Nanobody design against a Clostridium GOLD domain-containing protein

A phenylalanine one residue from the end of the target chain offers an aromatic surface at a site otherwise rich in charged side chains. The target is a GOLD domain-containing protein from Clostridium, possibly just one domain of it, and the binder is a 120-residue nanobody. All structures here are predicted, and each effect reflects a model's rating of the interface rather than a measurement.

Target sequence: MRGKSLIILFMGILLSLSGCSKDNNEKMNQGNTINYEAKVESKENLPTSVDLSEFNITKSEDEISGVMFMPRDTRDSWELRFEKFRGTHTMSKLKLDKEQSVKLQYSSKIESGKLVFLILDKGGNILKFVEGSKEEIVELTAPEVGEYTLKVVGDEATGGEVVVKFK

Starting nanobody: QVQLQESGGGSVQAGGSLRLSCVASGSNLDIIISDWYRQAPGKQRELVAGIINGVTIDYGDFVKGRFTISRDNAKNTVYLQMDSLKPEDTAVYYCAALVRVSPRVYDFYWGHGTQVTVSS

Backbone model:
């Protein structure tokens, strides 16, 4: 049973992220990504400052390198605090029926580094994402019956707190 | 696993009332979200009412104060009190539940449905 285990500091990849926070003189297609130059043009190509190709976001096991990495769960919420976080952490899994909707209150803050919250379908496609320090309602409407994974990716994120709960 | 069984459906005249019940049974009844949906012939299923963690209640826009969802935790039963019924409320009503099956893992379940028929 994974879940509430504290994760011992585990050194994964030591190299820092690229400093290429490329920016915005380029217009992209509608609704996204105007702000990125070094974009990957695969199915996982999202307009996020985290280079998701550096992380195994579809793997079911968490891959965590962190300091004071402290997840905490209740019946209807999933909380995470850390002094330092690099890797992936599964917040929750929801088996939903087609067209079932749930609302999630998402809140996060970090002092430095990068953090993205992802909702993945069973095929590993990204349905939703929230980047950085944010507070918002995230609504998931299941396009197919199946398992949806709520996951965070940290790229040298520091001083962080993430809370997700049903609203 | 969880099983949901609706009851209380039937036929009434317009303006009448019905109270639907949904009893949950099974090996794990840690229910986080309880919903009522309905489906009229030829239409998609639509949310009627939901109650989240016993606290947050939401209703479909068409309800307009006529229906009330409630929950009896001791009996693992969710109710839908339907008042001022109209012919357009005629549908099969389904209860549904999102259940916490283990830490951070949640599964969704449907009931079997109960028919509500409202005559002019």
């Amino acid at each position: 049973m994974r879940g509430k285990s504290l994760i011992i500091l585990f050194m994964g990849i030591l190299l820092s992220l690229s400093g290429c926070s490329k920016d915005n003189n380029e217009k992209m297609n509608q609704g996204n990504t105007i702000n990125y130059e070094a974009k990957v043009e695969s199915k996982e190509n999202l307009p996020t400052s985290v280079d998701l190709s550096e992380f195994n976001i579809t793997k079911s096991e968490d891959e965590i390198s962190g300091v004071m990495f402290m997840p905490r769960d209740t019946r209807d919420s999933w909380e995470l605090r850390f002094e330092k976080f690099r890797g992936t952490h599964t917040m929750s899994k929801l088996k939903l029926d087609k067209e079932q909707s749930v609302k999630l209150q998402y809140s996060s803050k970090i002092e430095s580094g990068k953090l993205v919250f992802l909702i993945l379908d069973k095929g590993g496609n990204i349905l939703k994402f929230v980047e950085g320090s944010k507070e918002e309602i995230v609504e998931l409407t299941a396009p197919e019956v199946g398992e949806y994974t709520l996951k965070v990716v940290g790229d040298e994120a520091t001083g962080g707190e993430v809370v997700v709960k049903f609203k | 696993q969880v099983q949901l069984q609706e009851s209380g459906g039937g036929s009434v005249q317009a303006g009448g009332s019905l109270r639907l019940s949904c009893v949950a049974s099974g090996s794990n009844l840690d229910i986080i979200i309880s919903d009522w949906y309905r489906q009229a012939p030829g239409k998609q299923r639509e949310l009627v009412a939901g109650i989240i963690n016993g606290v947050t209640i939401d209703y479909g826009d068409f309800v307009k104060g006529r229906f009330t969802i409630s929950r009896d935790n001791a009996k693992n039963t969710v109710y839908l009190q339907m008042d001022s019924l109209k012919p357009e409320d005629t549908a099969v009503y389904y209860c549904a539940a999102l259940v916490r099956v283990s830490p951070r893992v949640y599964d969704f379940y449907w009931g079997h449905g109960t028919q509500v028929t409202v005559s002019s």

Numbering runs sequentially along each chain and follows no antibody scheme. That phenylalanine is target F166, and binder I32, I33, L98 and Y106 gather around it. Nearby, the binder's CDR3 pairs backbone to backbone with the target strand holding K93 and K95, while its CDR1 and CDR2 reach the loop holding target R75 and D76. All changes are in the binder. Each variant is built on and compared with the current lead, initially the starting nanobody.

I32R with F108Y is much less likely to bind, by the model, and is dropped. No reliable pose emerges. In the lead, CDR1's I32 rests against target R75 and F166, so an arginine there may bring like charges together. CDR3's F108 lies against target D97 and Q100, where tyrosine must find room for a hydroxyl. Either change could be responsible.

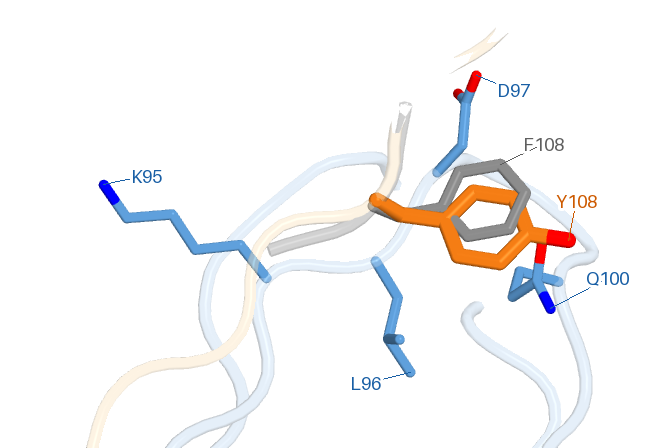
F108Y laid onto the lead's pose near target K95, D97 and Q100, with the old side chain gray, the new one orange and target residues blue. These views use one predicted model apiece and draw its polar contacts as dashes; the description keeps to bonds found in a majority of the models.

I32W with V105E also leaves the nanobody far less likely to bind in the prediction, with no dependable placement. Tryptophan may be too bulky for the space beside target R75 and F166. V105, in CDR3, only grazes target K93 in the lead and seems the weaker suspect.

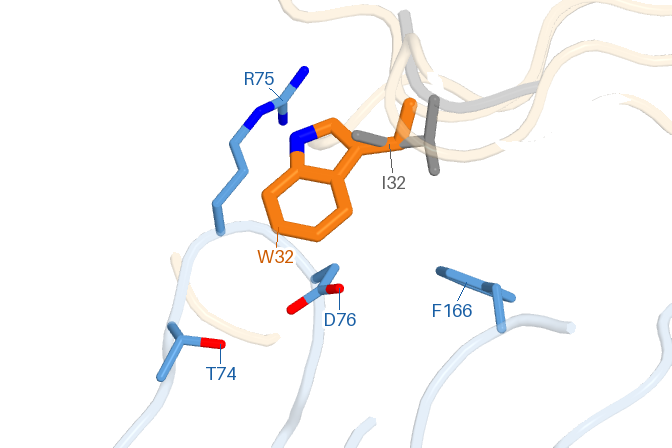
I32W beside target R75, D76 and F166.

With L98F and Y106F, both in CDR3, the modelled chance of binding falls steeply and the pose becomes uncertain. Binder Y106 lies against target W78, L94 and F166 and hydrogen bonds to W78 and the R75 backbone. Phenylalanine keeps the ring but lacks the hydroxyl that presumably makes those bonds. The larger residue at binder 98 could also crowd target F166.

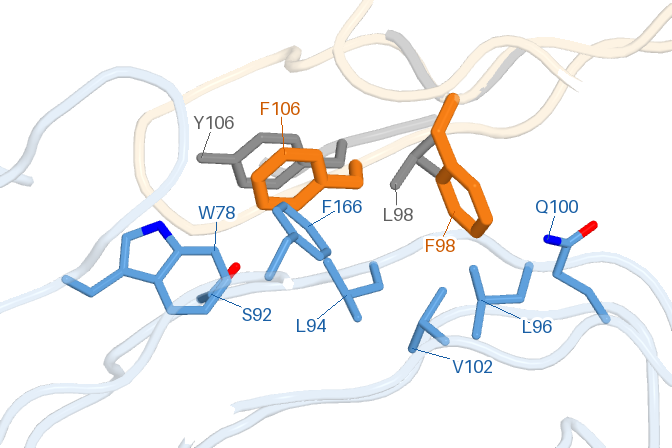
Y106F and L98F laid onto the lead's pose near target W78, L94 and F166.

The model rates N53H with R100H less likely to bind, so the lead stands. In CDR2, N53 hydrogen bonds to target R75 and D76, whereas histidine finds no lasting contact, perhaps because its ring fits poorly against that loop. In CDR3, H100 leans on target R75 as the arginine did.

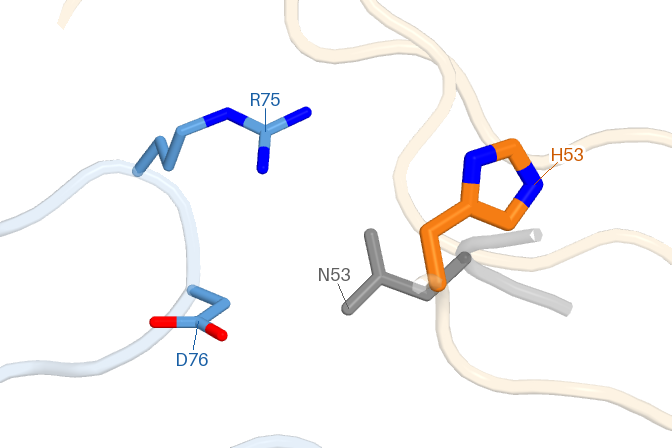
N53H near target R75 and D76.

D35N plus D107P is far less likely to bind, by the model, which cannot place it with confidence. D35 in CDR1 has no regular target partner. D107 touches target K95 and sits between binder Y106 and F108, both of which bond to the target backbone. Proline restricts the chain and lacks an amide hydrogen, so it plausibly disrupts this strand pairing.

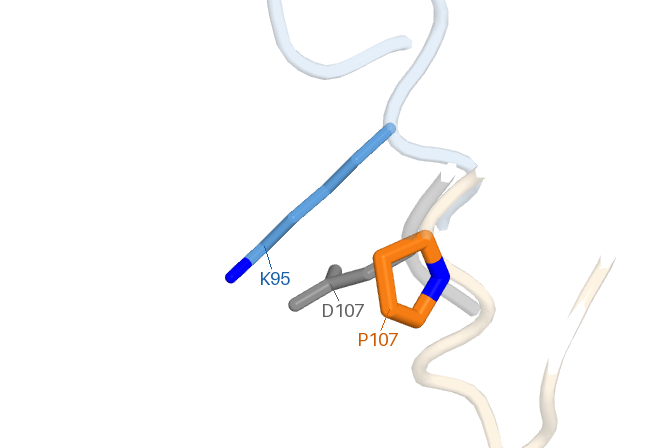
D107P beside target K95.

I31L with I32V, both in CDR1, is predicted to be about as likely to bind as the lead and is not kept. Binder residue 31 holds target R75 through a backbone hydrogen bond, which leucine preserves. Valine at 32 gives up target R75 but still meets F166, suggesting that a slightly smaller aliphatic side chain is enough here.

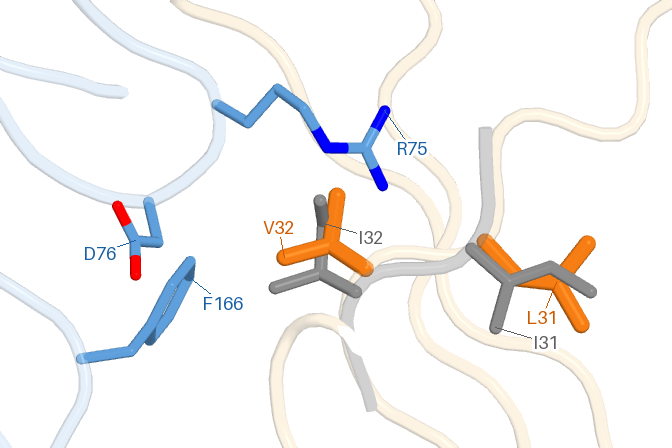
I32V and I31L near target R75, D76 and F166.

Combining I31V, I33A and S102K makes binding less likely in the model, and the variant is set aside. V31 keeps the backbone bond to target R75, and CDR3 position 102 stays clear of the target. Alanine at 33, however, no longer reaches target F166, and the pose moves. Lost hydrophobic cover is a reasonable explanation, though it is not tested alone.

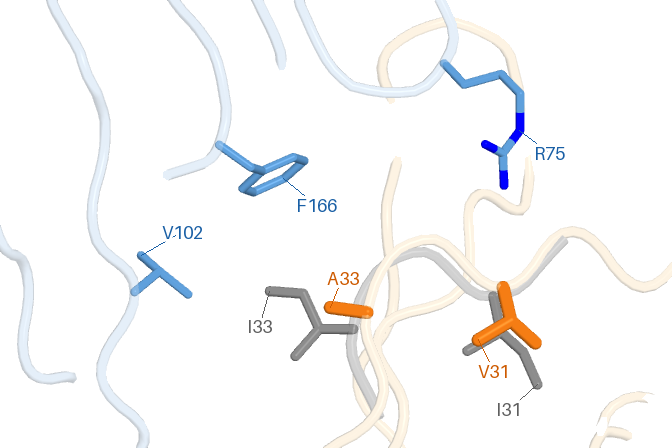
I31V and I33A near target R75, V102 and F166.

For L98S, R100G and F108Y together, the prediction is a variant much less likely to bind, with no trustworthy pose. Serine removes a hydrophobic partner of target F166, and glycine removes the side chain that lay along target R75 while loosening CDR3. F108Y again appears in a large loss, but again in company.

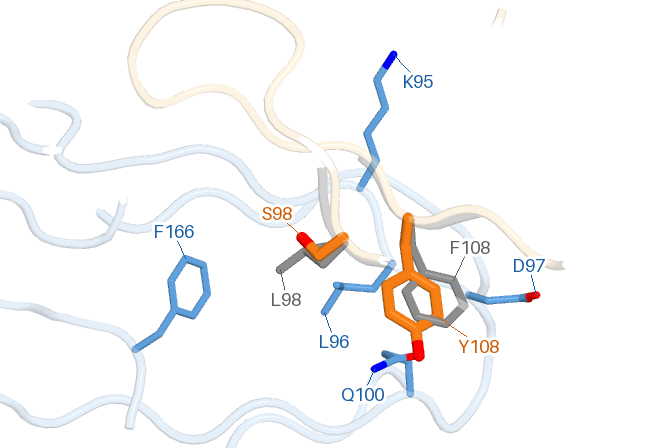
F108Y and L98S laid onto the lead's pose near target D97, Q100 and F166.

I52L, N53S and V105E give a variant that is more likely to bind, by the model, and it becomes the current lead. In CDR2, I52 only skimmed target F166 and K167, while leucine, branching farther from the backbone, settles against both. That closer fit may explain the gain. S53 gives up the hydrogen bonds to target R75 and D76, so they appear dispensable. E105 just brushes target K93, and its acceptance here points toward I32W as the cause of the earlier loss.

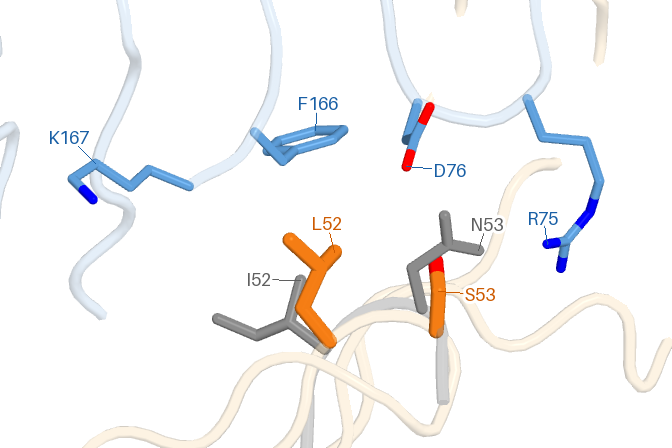
I52L and N53S near target R75, D76, F166 and K167.

I32V, D107G and Y109G leave the predicted likelihood of binding roughly unchanged and are not carried forward. V32 touches target R75, D76 and F166, while the CDR3 glycines weaken contact with target K95 and lose a faint one with Q100. The pose shifts: binder I31 loses its bond to target R75, binder D58 loses a salt bridge to target K103, and framework Y37 trades the backbone of target S101 for that of L9. Binder R71 also nears the like charge of target R75. The contacts do not explain why this all evens out.

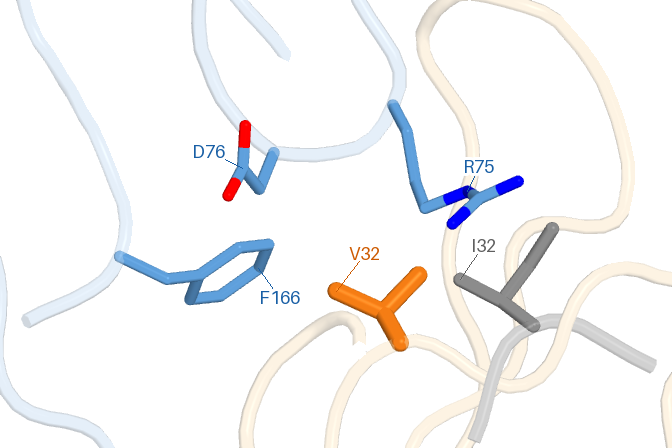
I32V beside target R75, D76 and F166.

The model finds A96S with V101T more likely to bind, and this CDR3 pair joins the current lead. Residue 96 grazes target Q100 both before and after, residue 101 has no settled contact, and binder F108 loses its backbone pairing with target K95. The contacts offer no reason for the gain, although more polar side chains might suit the loop's shape or its exposure to water.

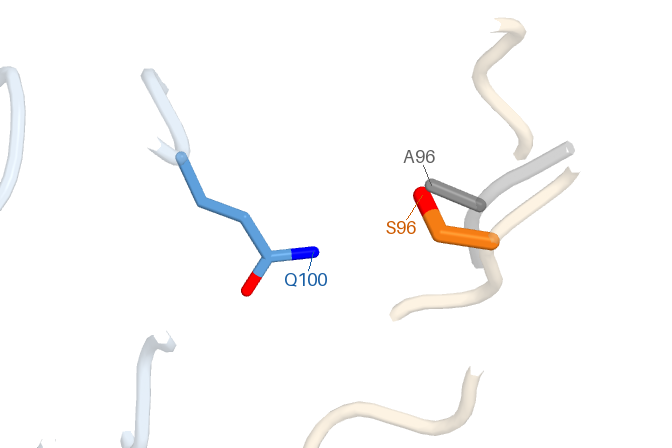
A96S near target Q100.

R100K with E105D comes out far less likely to bind in the model and is discarded. Both changes conserve charge. Binder K100 still lies along target R75 and adds a hydrogen bond to the T74 backbone, while D105 stays at the fringe of target K93. Binder S53 gains a bond to target R75, and binder F108 regains its strand pairing. Nothing in these contacts accounts for so large a drop.

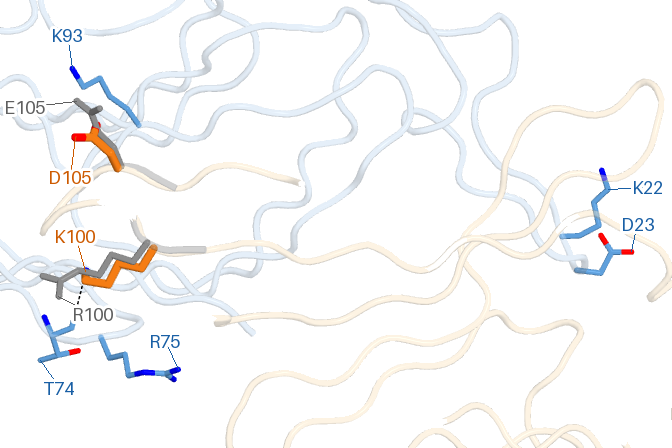
R100K and E105D near target T74, R75 and K93.

S34N, T101V and E105Y make the nanobody less likely to bind, by the model, and the lead is retained. Binder positions 34 and 101 remain away from the target. Y105 lies against target K93 and E147 and hydrogen bonds to the latter, while binder R104 loses a backbone bond to target S92. Undoing V101T may contribute, but the cause is unresolved.

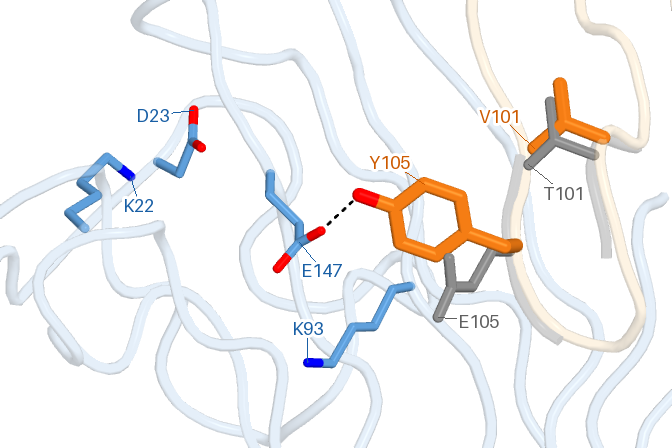
E105Y and T101V, with target K93 and E147 among the residues drawn.

A variant with D107T and F108L is also computed to be less likely to bind and goes no further. T107 keeps the contact with target K95. In the current lead, binder F108 spreads across target K95, L96, D97, Q100 and V145. Leucine retains L96 and Q100 and restores backbone pairing with K95, but misses D97 and V145. The pose shifts, and binder Y37 loses its bond to target S101. This broad patch probably suits a flat ring better.

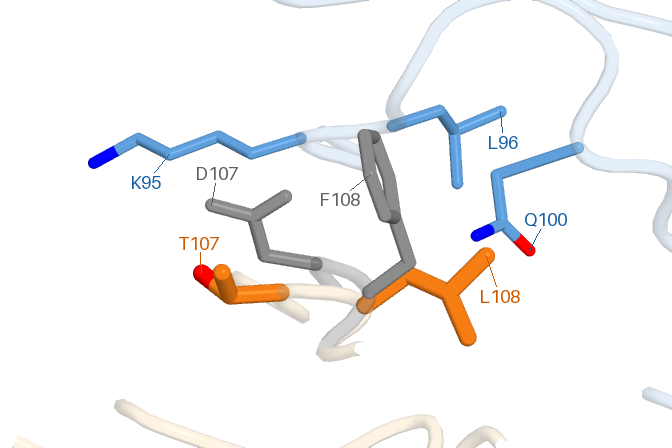
F108L and D107T near target K95, L96 and Q100, with the old binder laid onto the new pose.

With I57T and R100L, the model considers binding more likely, and both enter the current lead. Position 57 in CDR2 has no stable target contact either way. Leucine at 100 lies along target R75 without bringing a positive charge, which plausibly suits the arginine's hydrocarbon stem. Elsewhere, binder S53 bonds to target D76, binder R104 meets target W78, and binder E105 closes on target K93.

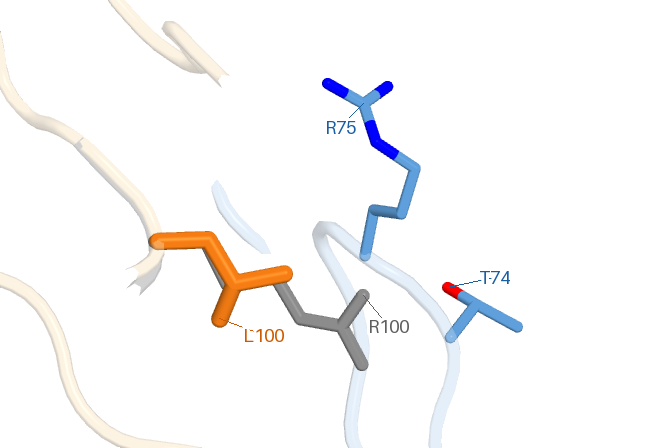
R100L beside target T74 and R75.

D58I with L98I is much less likely to bind, by the model, and is left behind. Isoleucine at CDR2 position 58 forfeits the salt bridge to target K103. I98 still touches target F166, though its earlier branching may alter the fit. The lost bridge is the visible cost, but an earlier, shifted variant shed it without a net penalty, so it may not be the whole explanation.

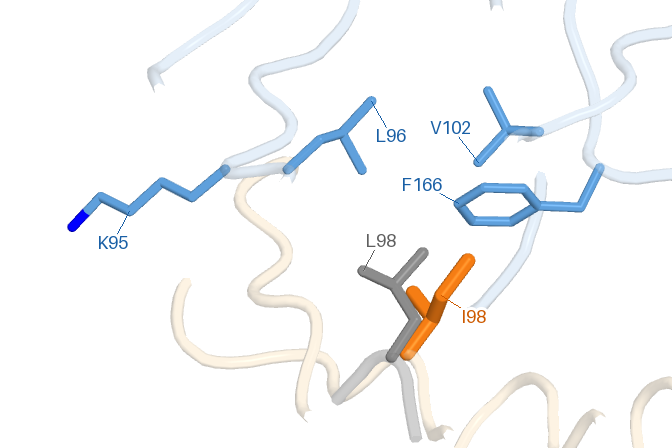
L98I near target L96, V102 and F166.

S96T, L100Y and R104D together make binding far less likely in the prediction and yield no credible pose. Binder R104 forms a salt bridge with target D73, lies against W78 and M91, and bonds to the T90 backbone. Aspartate cannot span that space and would face a like charge, making it the leading suspect. Added bulk at binder 96 and 100, near target Q100 and R75, may also matter.

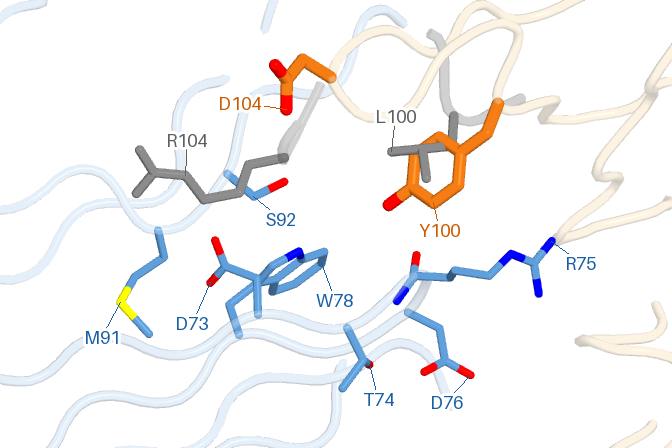
R104D and L100Y laid onto the lead's pose near target D73, R75, W78 and M91.

The best design overall carries I52L, N53S, I57T, A96S, R100L, V101T and V105E. By the model it is much more likely to bind than the starting nanobody, and its interface is predicted with confidence.

Final nanobody: QVQLQESGGGSVQAGGSLRLSCVASGSNLDIIISDWYRQAPGKQRELVAGILSGVTTDYGDFVKGRFTISRDNAKNTVYLQMDSLKPEDTAVYYCSALVLTSPREYDFYWGHGTQVTVSS

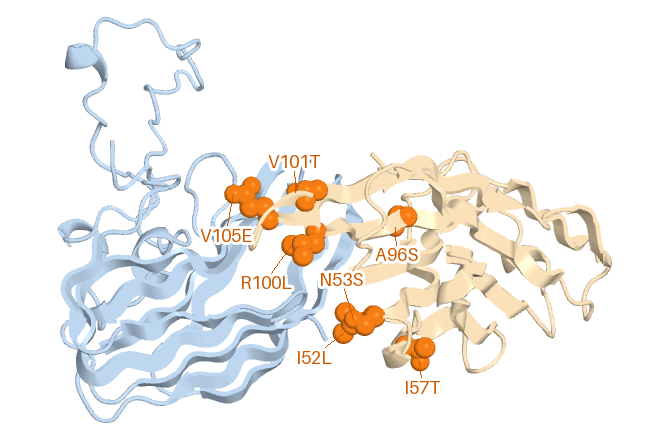
The whole final complex, with the target pale blue, the binder pale orange and side chains that differ from the start as orange spheres.

Because changes always come in groups, the preferences at single positions are inferences. The predictions favor aliphatic cover for target F166, from binder I32 (or valine), I33, L52 and L98. Along the target strand, they favor a CDR3 with arginine at 104 facing target D73, tyrosine at 106 bonding to target W78, and phenylalanine at 108 spanning the patch around target L96. Beside target R75, the favored design has an acidic D30, a small polar S53 and an uncharged L100. Its other salt bridges join binder D58 to target K103 and binder R45 to target D97.

The predictions disfavor variants with a large or positive residue at binder 32, much smaller side chains around target F166, an acid at binder 104, proline at 107 or no hydroxyl at 106. Extra hydrogen bonds alone do not reliably improve the modelled chance of binding.